Minibinder design against an Actinomycetes TetR/AcrR family transcriptional regulator

Target sequence: MAAIRNARERARSALVEEIKAEAFRQLSAHGSAGLTIRAIARELGMVPSALYRYFPSREQLLTAMIIDSYTALADHLDAAAATQETHRNRWLAVCRGVREWAFDRPHQYALLYGTTVPGYQAPQDTIAPAARIPALLLGIACDAWRAGQLTQPAEEPWSDEVAANAATLARATGLLDVPPSLLMRAVSAYTQLFGAVSMELFGHLDGAFDDDAVFFDHSITLLADLVGFRTS

Starting binder sequence: SHDRRRLRELIRRLKEADAADDDRAVDDIYYQAFVLLVSGIEKQLPPEVAQFLALDLIEAQFQGTEEQAAAADRIVDQYLN

Predicted structure:
């Protein structure tokens, strides 16, 4: 009885993965605009009702794909960080990893960080997987601070409103053992990193540089310096 | 009634979208019919059974034989009113 139920569960999981694999292949070939359950069913030789048992709507399929894409990006960045020994080099490896993943998987990157998908609103289920990415970058910065290997920026006279934002960020992240100014610099660097990758991938930097990768590599060293990572 | 009339209209539109090879419209209309049927069937049956029955009824009405579609219509009459 248990062996039969486990076999059915494995068969169901394998089918879900086959459906998602075909969905990602169509995403890569045609972008999100061409992604439909009917087209996936046709390609897999399935009646539509068979797919609707697993993904009752296109929106639920998109949600599953978004969660998988965030998870894949976060896993890729964790692996990149793990190849480096210094906190600065871990930060830079993550930054390069974002660009590498984006250019290898431009339709998946656009699904996460590009224009909205018509008729789709990302549900709460996507928040935790999405949060892994900035949490990795903040974590590297906080680790460097705890190790005494992060230069703290000079204290600046913040407005009360900026200080309140920094306090809110510290509470939202639970990172209460580090200066809020570190968190603000790390988040600023995170937004600039993704801004740079997005602007390049979506063609907004076309013609600006002889070599966009050289611009990117320089930009992420400026971001590492902004956060305060020591060069040695 | 209102729900049965709406389901018949959704099935007609589903067939039209399919004939036009409009994959996005097929997805959208199929889901609308699914939600409508599940809401009616769940008044009498457990949610898991309601979902399976709703999908079978739509498939019979959408791409079934005339006999299958007629049988599905009679079953729908038991749940949408």
């Amino acid at each position: 009885m248990a062996a039969i139920r486990n076999a059915r569960e494995r068969a169901r999981s394998a089918l879900v993965e086959e459906i998602k694999a075909e969905a990602f292949r169509q995403l890569s070939a045609h972008g999100s605009a061409g992604l439909t359950i009917r087209a996936i069913a046709r390609e897999l030789g399935m009646v539509p009702s068979a797919l609707y048992r697993y993904f009752p709507s296109r929106e639920q399929l998109l949600t599953a794909m978004i969660i998988d894409s965030y998870t894949a990006l976060a896993d890729h960045l964790d692996a990149a960080a793990a190849t480096q020994e210094t906190h600065r080099n871990r930060w830079l490896a993550v930054c390069r990893g974002v660009r590498e993943w984006a250019f290898d998987r431009p339709h998946q990157y656009a699904l996460l960080y590009g224009t909205t998908v018509p008729g789709y609103q990302a549900p709460q289920d996507t928040i935790a997987p999405a949060a892994r990415i900035p949490a990795l970058l903040l974590g590297i910065a906080c680790d460097a601070w705890r190790a005494g290997q992060l230069t703290q920026p000079a204290e600046e006279p913040w407005s009360d409103e900026v200080a309140a934002n920094a306090a809110t960020l510290a509470r939202a992240t639970g990172l209460l053992d580090v200066p809020p100014s570190l968190l603000m610099r790390a988040v600023s660097a995170y937004t600039q990193l993704f801004g740079a990758v997005s602007m390049e991938l979506f063609g907004h930097l076309d013609g600006a540089f002889d070599d966009d990768a050289v611009f990117f590599d320089h930009s992420i060293t400026l971001l590492a310096d902004l956060v305060g990572f020591r060069t040695s | 009634s209102h729900d049965r009339r709406r389901l018949r209209e959704l099935i007609r539109r589903l067939k039209e979208a399919d004939a036009a090879d409009d994959d996005r419209a097929v997805d959208d209309i199929y889901y609308q019919a699914f939600v409508l049927l599940v809401s009616g069937i769940e008044k009498q049956l457990p949610p898991e059974v309601a979902q399976f029955l709703a999908l079978d009824l739509i498939e019979a009405q959408f791409q079934g034989t005339e006999e299958q579609a007629a049988a599905a219509d009679r079953i729908v009459d038991q749940y949408l009113n």

The site on this TetR/AcrR regulator is a mostly helical patch rich in arginine. R38 and R42 lie near T36 and I37, followed by V47, P48 and S49, then Y52, R53, P56, S57 and R58. The 81-residue binder meets it mainly through helices 2 and 3, with help from helix 1 and the loop after it.

All structures and binding effects here are computed, and however plausible they look, none has been measured. Every swap is made in the binder and judged against the template, meaning the best design so far.

Trial 1. R24Q leaves predicted affinity about the same. In helix 2, R24 rests against target R58, putting like charges close together, whereas Q24 only grazes target T36. Relief of the repulsion may be offset by the lost packing, or neither may matter much. The template keeps R24.

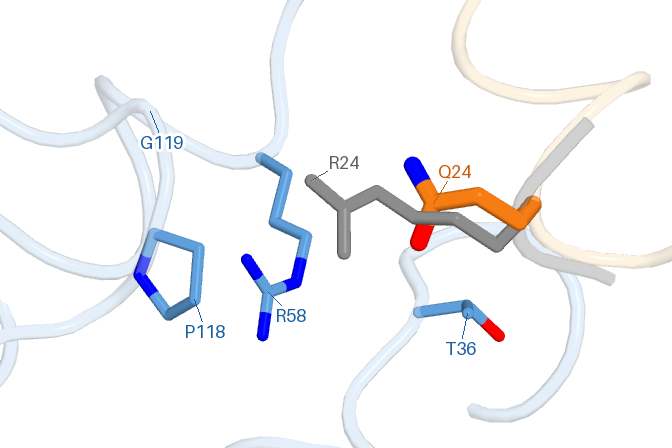
R24Q near target T36 and R58, with the old side chain in gray, the new one in orange and target residues in blue. Dashes in these pictures mark polar contacts in a single prediction; the text counts only contacts that most of the models share.

Trial 2. L55S with Q63E, both in helix 3, is expected to enhance affinity. L55 lies against target Y52 and R53, and the smaller serine keeps only R53. Q63 has no lasting contact, but E63 packs against target V47 and hydrogen-bonds to S49. Binder V26 and D27 also gain contacts with Y52, including a hydrogen bond from the D27 backbone. Either swap could be responsible, and both enter the template.

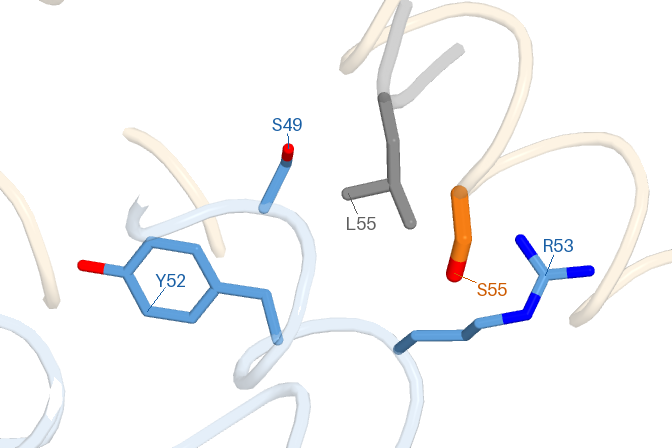
L55S beside target S49, Y52 and R53.

Trial 3. E63N underperforms in silico. The shorter, neutral asparagine gives up target V47 and S49 and just brushes P48, while the new contacts of binder V26 and D27 with target Y52 disappear. This suggests that the reach or charge of E63 helps seat the wider interface.

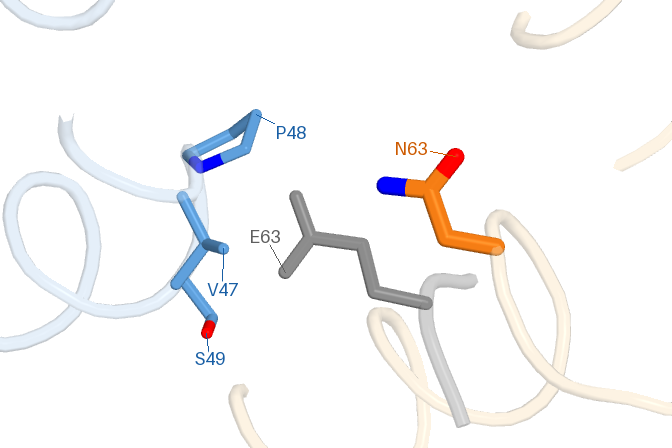
E63N with target V47, P48 and S49.

Trial 4. Together, D23Y and E59S are expected to reduce affinity sharply. D23, in helix 2, forms salt bridges with target R38 and R42. Tyrosine packs broadly there and hydrogen-bonds to R42, but has no charge to offer. In helix 3, S59 hardly reaches target S49, against which E59 packs. Binder R24 gains a hydrogen bond to the target A33 backbone, while D18 and D21 each lose a link to R38. Weaker charge pairing is a likely cause, though the swaps are not separated.

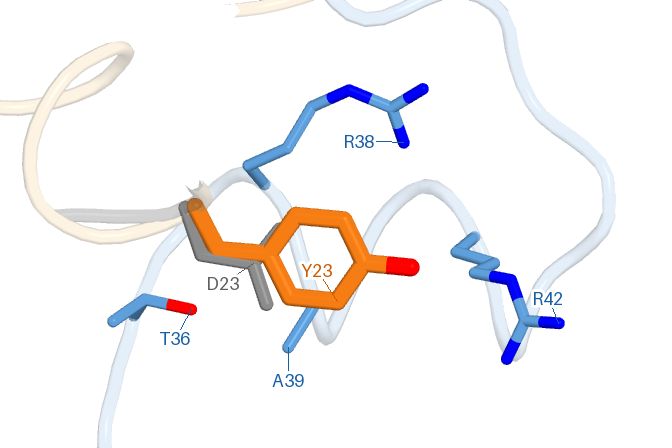
D23Y among target T36, R38, A39 and R42.

Trial 5. The conservative swap E59D underperforms in silico. Aspartate keeps the charge and still touches target S49, but binder E63 loses target V47, and the D27 backbone loses its bond to target Y52. Side-chain length therefore seems to matter at position 59.

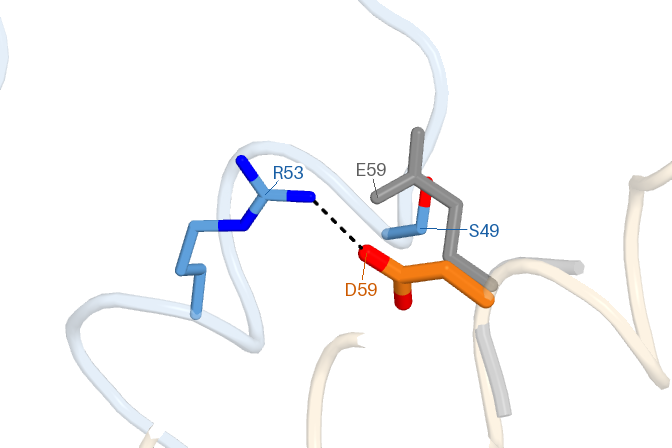
E59D next to target S49 and R53.

Trial 6. Combining D18Y with D56T is expected to reduce affinity. D18, in helix 1, holds target R38 through a salt bridge and a backbone hydrogen bond, while Y18 simply packs against R38 and P48. In helix 3, T56 cannot replace the salt bridge from D56 to target R53. Binder D23 also loses its bridge to R38. The added packing, including binder F62 on P48, apparently does not repay the lost charge pairs.

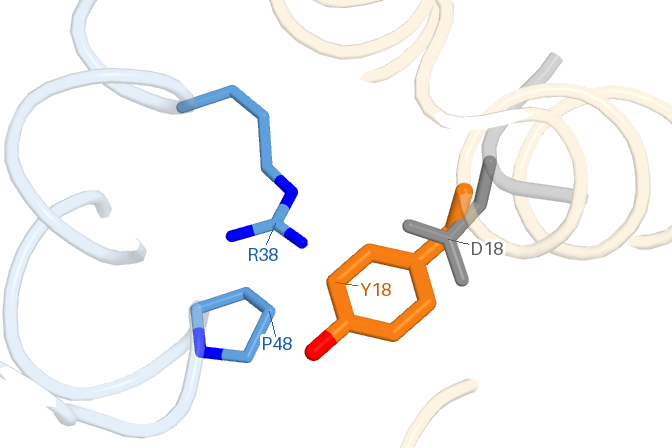
D18Y with target R38 and P48.

Trial 7. F34Y outperforms the template in silico. Both rings pack against target P56 from helix 2, a common pairing of an aromatic with proline. The hydroxyl may suit a partly exposed position, but no new contact explains the gain. Y34 is carried forward.

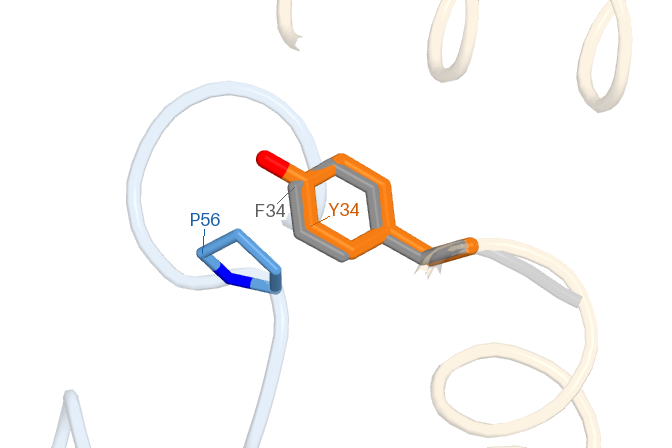
F34Y against target P56.

Trial 8. D23Y paired with Y31L underperforms by a wide margin in silico. The swaps remove the D23 salt bridges to target R38 and R42, along with the helix 2 ring that covers target P56 and S57. No reliable binding arrangement emerges, so the new contacts are unknown. D23Y is shared with trial 4, which makes it a suspect without isolating it.

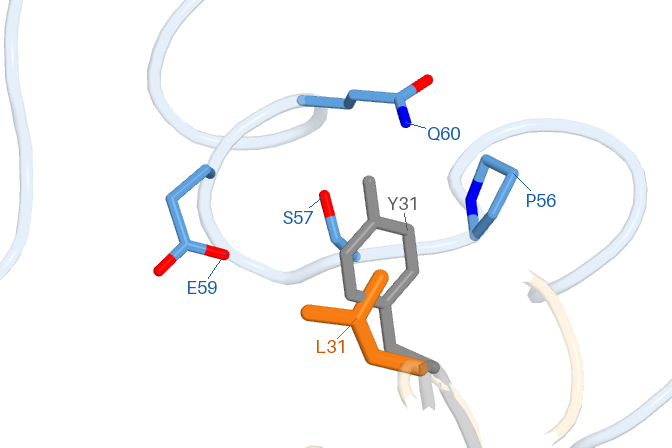
Y31L near target P56, S57 and Q60, with the variant overlaid on the earlier design's pose.

Trial 9. A large reduction in affinity is expected from V26I with E59K. In helix 2, I26 packs against target R38 as valine does, and K59 still touches target S49. However, binder D18 and D23 each lose a link to R38, although D21 gains a salt bridge to target R42. Lysine's positive charge near target R53 may be unfavorable, and the extra bulk at 26 could also disturb R38.

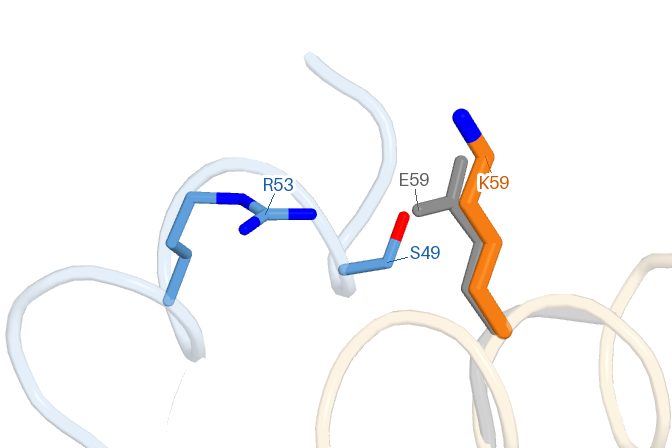
E59K alongside target S49 and R53.

Trial 10. D18A with D21S is expected to reduce affinity greatly. Both aspartates, one in helix 1 and one in the following loop, form salt bridges with target R38. A18 scarcely touches it, and S21 has no consistent partner. Farther away, binder E63 loses target V47 and its hydrogen bond to S49, which now bonds to binder E59. The acids around R38 probably help position the whole binder.

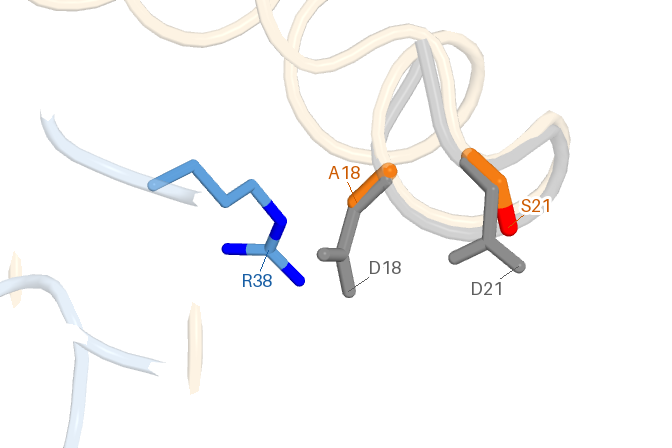
D18A and D21S around target R38.

Trial 11. In silico, D27Q underperforms severely. From helix 2, D27 hydrogen-bonds to the backbone of target I37 and R38 and to Y52, and packs against T36, I37 and Y52. With glutamine, the binder cannot be placed with confidence. A short carboxylate is well suited to accepting hydrogen bonds from backbone NH groups, and a longer, neutral amide probably cannot match that fit.

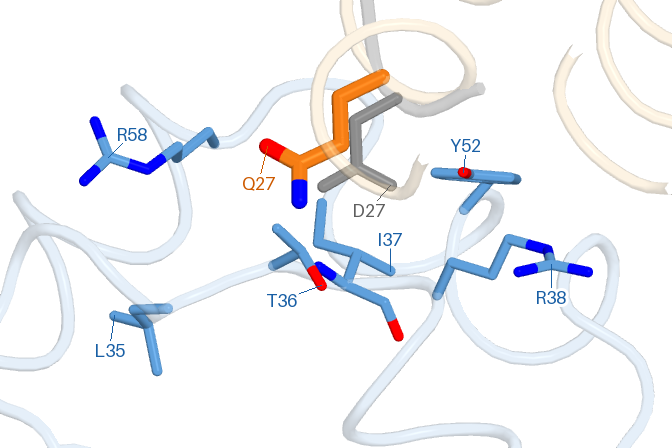
D27Q overlaid on the earlier design's pose, near target T36, I37, R38 and Y52.

Trial 12. V26D is expected to reduce affinity steeply. Valine packs against target R38, and the aspartate variant yields no dependable model of the complex. Being next to an arginine is evidently not enough to favor an acid. This one may be too enclosed, or too close to binder D23 and D27.

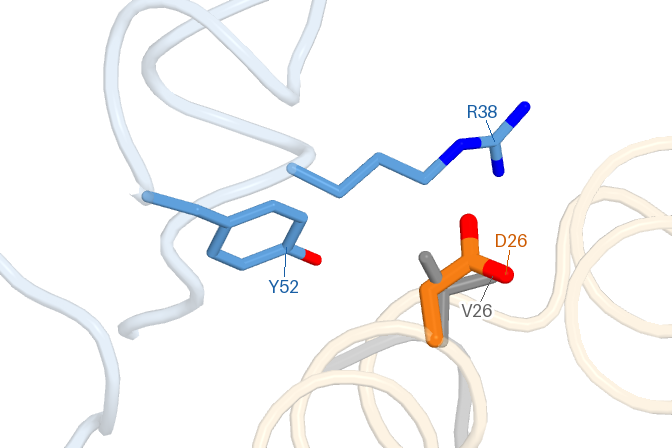
V26D with target R38 and Y52.

Trial 13. The pair D23S and E63V strongly underperforms in silico. S23 still packs against target T36 and R38 and hydrogen-bonds to R38, but both salt bridges are gone. V63 makes none of glutamate's contacts with target V47 and S49. Binder D21 picks up target R42, apparently too little to compensate for changes at two separate anchoring points.

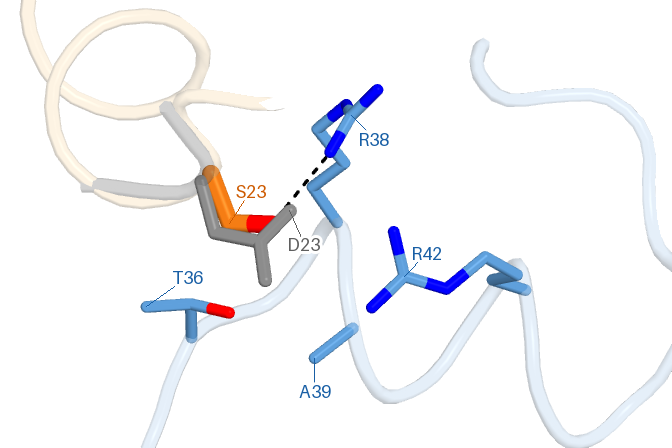
D23S facing target T36, R38, A39 and R42.

Trial 14. On its own, E63M is expected to reduce affinity substantially. Methionine is long enough to stand in for glutamate, yet it finds no stable contact. Binder E59 takes up a hydrogen bond to target S49, and the D27 backbone again loses target Y52. Together with E63N, this suggests that position 63 needs both length and a polar, probably acidic, tip.

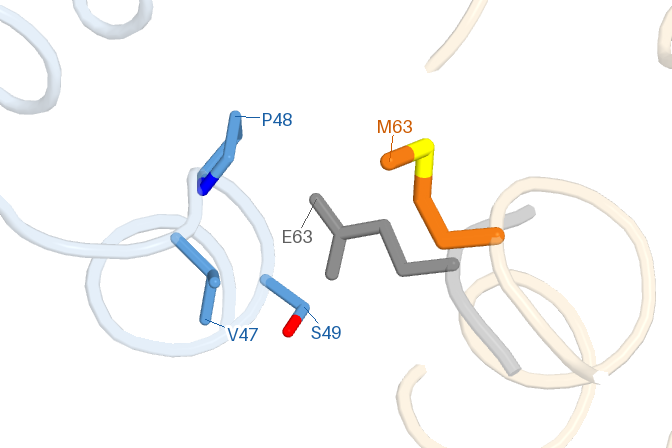
E63M close to target V47, P48 and S49.

Trial 15. F52E is expected to enhance affinity. In the template, this helix 3 phenylalanine only skims target R53, and glutamate does the same, while binder E63 gains packing against target S49. Replacing a little-used hydrophobic ring with an acid may complement the positive site at a distance, though no direct salt bridge appears. E52 joins the template.

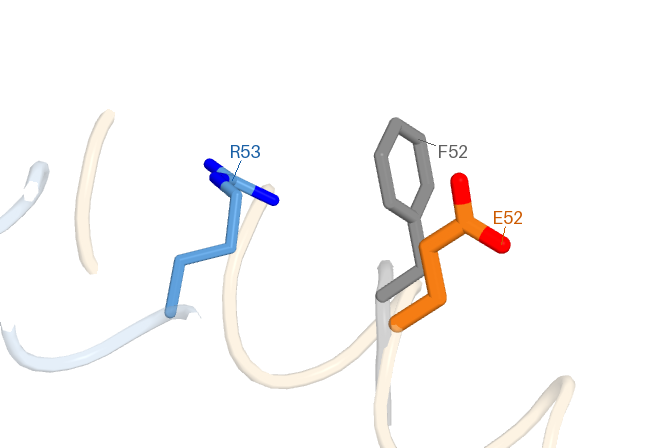
F52E near target R53.

Trial 16. D21K with Y31F underperforms heavily in silico. Lysine puts a positive charge where D21 pairs with target R38, and phenylalanine removes the hydroxyl from the ring lying on target P56 and S57. The modelled placement is too uncertain to read new contacts. Charge reversal seems the likelier cause, but Y31F is not tested alone.

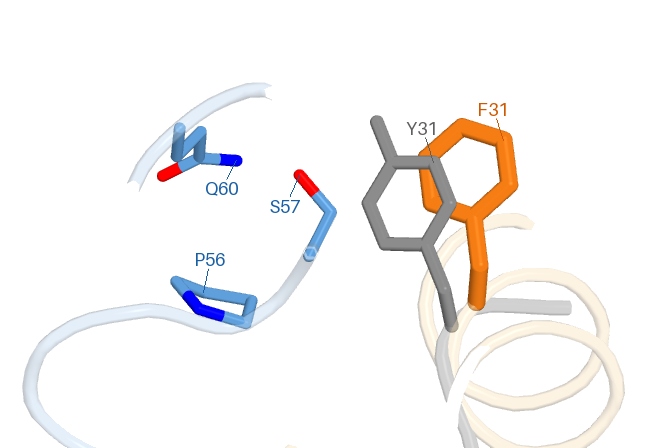
Y31F by target P56, S57 and Q60, with the variant superimposed on the earlier design's pose.

Trial 17. Affinity is expected to fall a long way with V26F. The ring keeps valine's contacts with target R38 and Y52 and adds P48. Binder S55 gains packing on target R53, but D23, D27 and E63 each lose a contact, with target A39, Y52 and V47 respectively. The ring probably wedges its neighbors out of place. Taken with V26D and V26I, this points to a snug, nonpolar space.

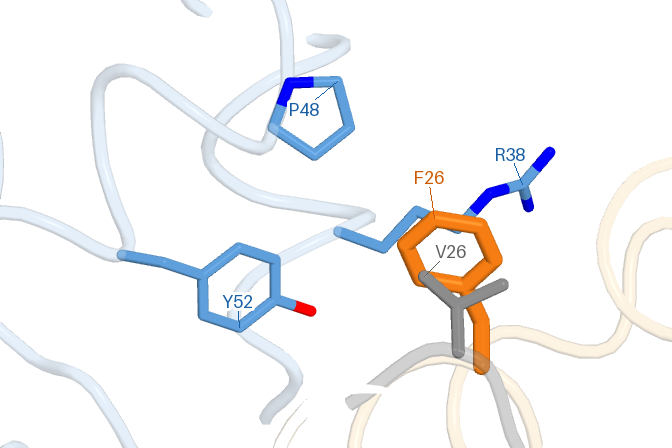
V26F amid target R38, P48 and Y52.

Trial 18. Y34M with E63R underperforms by a large margin in silico. M34 leaves target P56 and only grazes Y52. R63 gives up the packing and hydrogen bonds at target V47 and S49 and brings its positive charge near target R38. Binder Y30 gains a contact with S49, but V26 and D27 each lose one with Y52. Both repulsion and the missing ring could contribute.

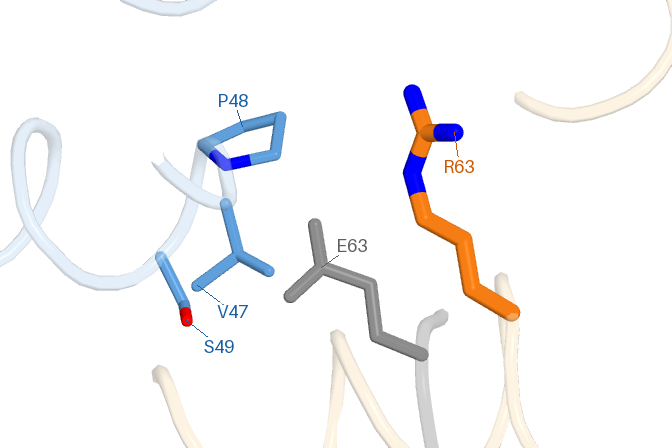
E63R beside target V47, P48 and S49.

The best design overall is the template from trial 15, which carries F34Y, F52E, L55S and Q63E. It far outperforms the starting binder in silico, and its interface is predicted with confidence.

Final binder sequence: SHDRRRLRELIRRLKEADAADDDRAVDDIYYQAYVLLVSGIEKQLPPEVAQELASDLIEAQFEGTEEQAAAADRIVDQYLN

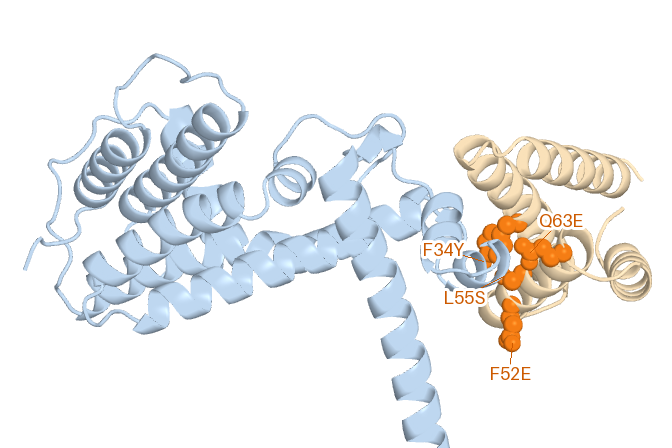
The final complex, with the target in pale blue, the binder in pale orange and the side chains that differ from the start as orange spheres.

For this target, the predictions favor an acidic binder face with side chains of the right length. Binder D18, D21 and D23 surround target R38, and D23 also pairs with R42. D27 bonds to the target backbone at I37 and R38 and to Y52, and even glutamine is a poor substitute. Beside it, position 26 is best kept as a small, nonpolar valine.

On helix 3, the predictions favor glutamate at 59 and 63 against target S49, with binder D56 and E59 pairing with target R53. Glutamate is preferred to phenylalanine at binder position 52, while S55 is supported only in combination with E63. Helix 2 supplies the aromatic contacts, with Y30 on target Y52, Y31 on P56 and S57, and Y34 on P56. Position 24 accepts either arginine or glutamine.

The models argue against neutralizing or reversing the interface acids, shortening the glutamates at 59 and 63, and adding bulk or charge at 26. Extra packing is not expected to help when it costs the salt bridges and hydrogen bonds around target R38, S49 and Y52.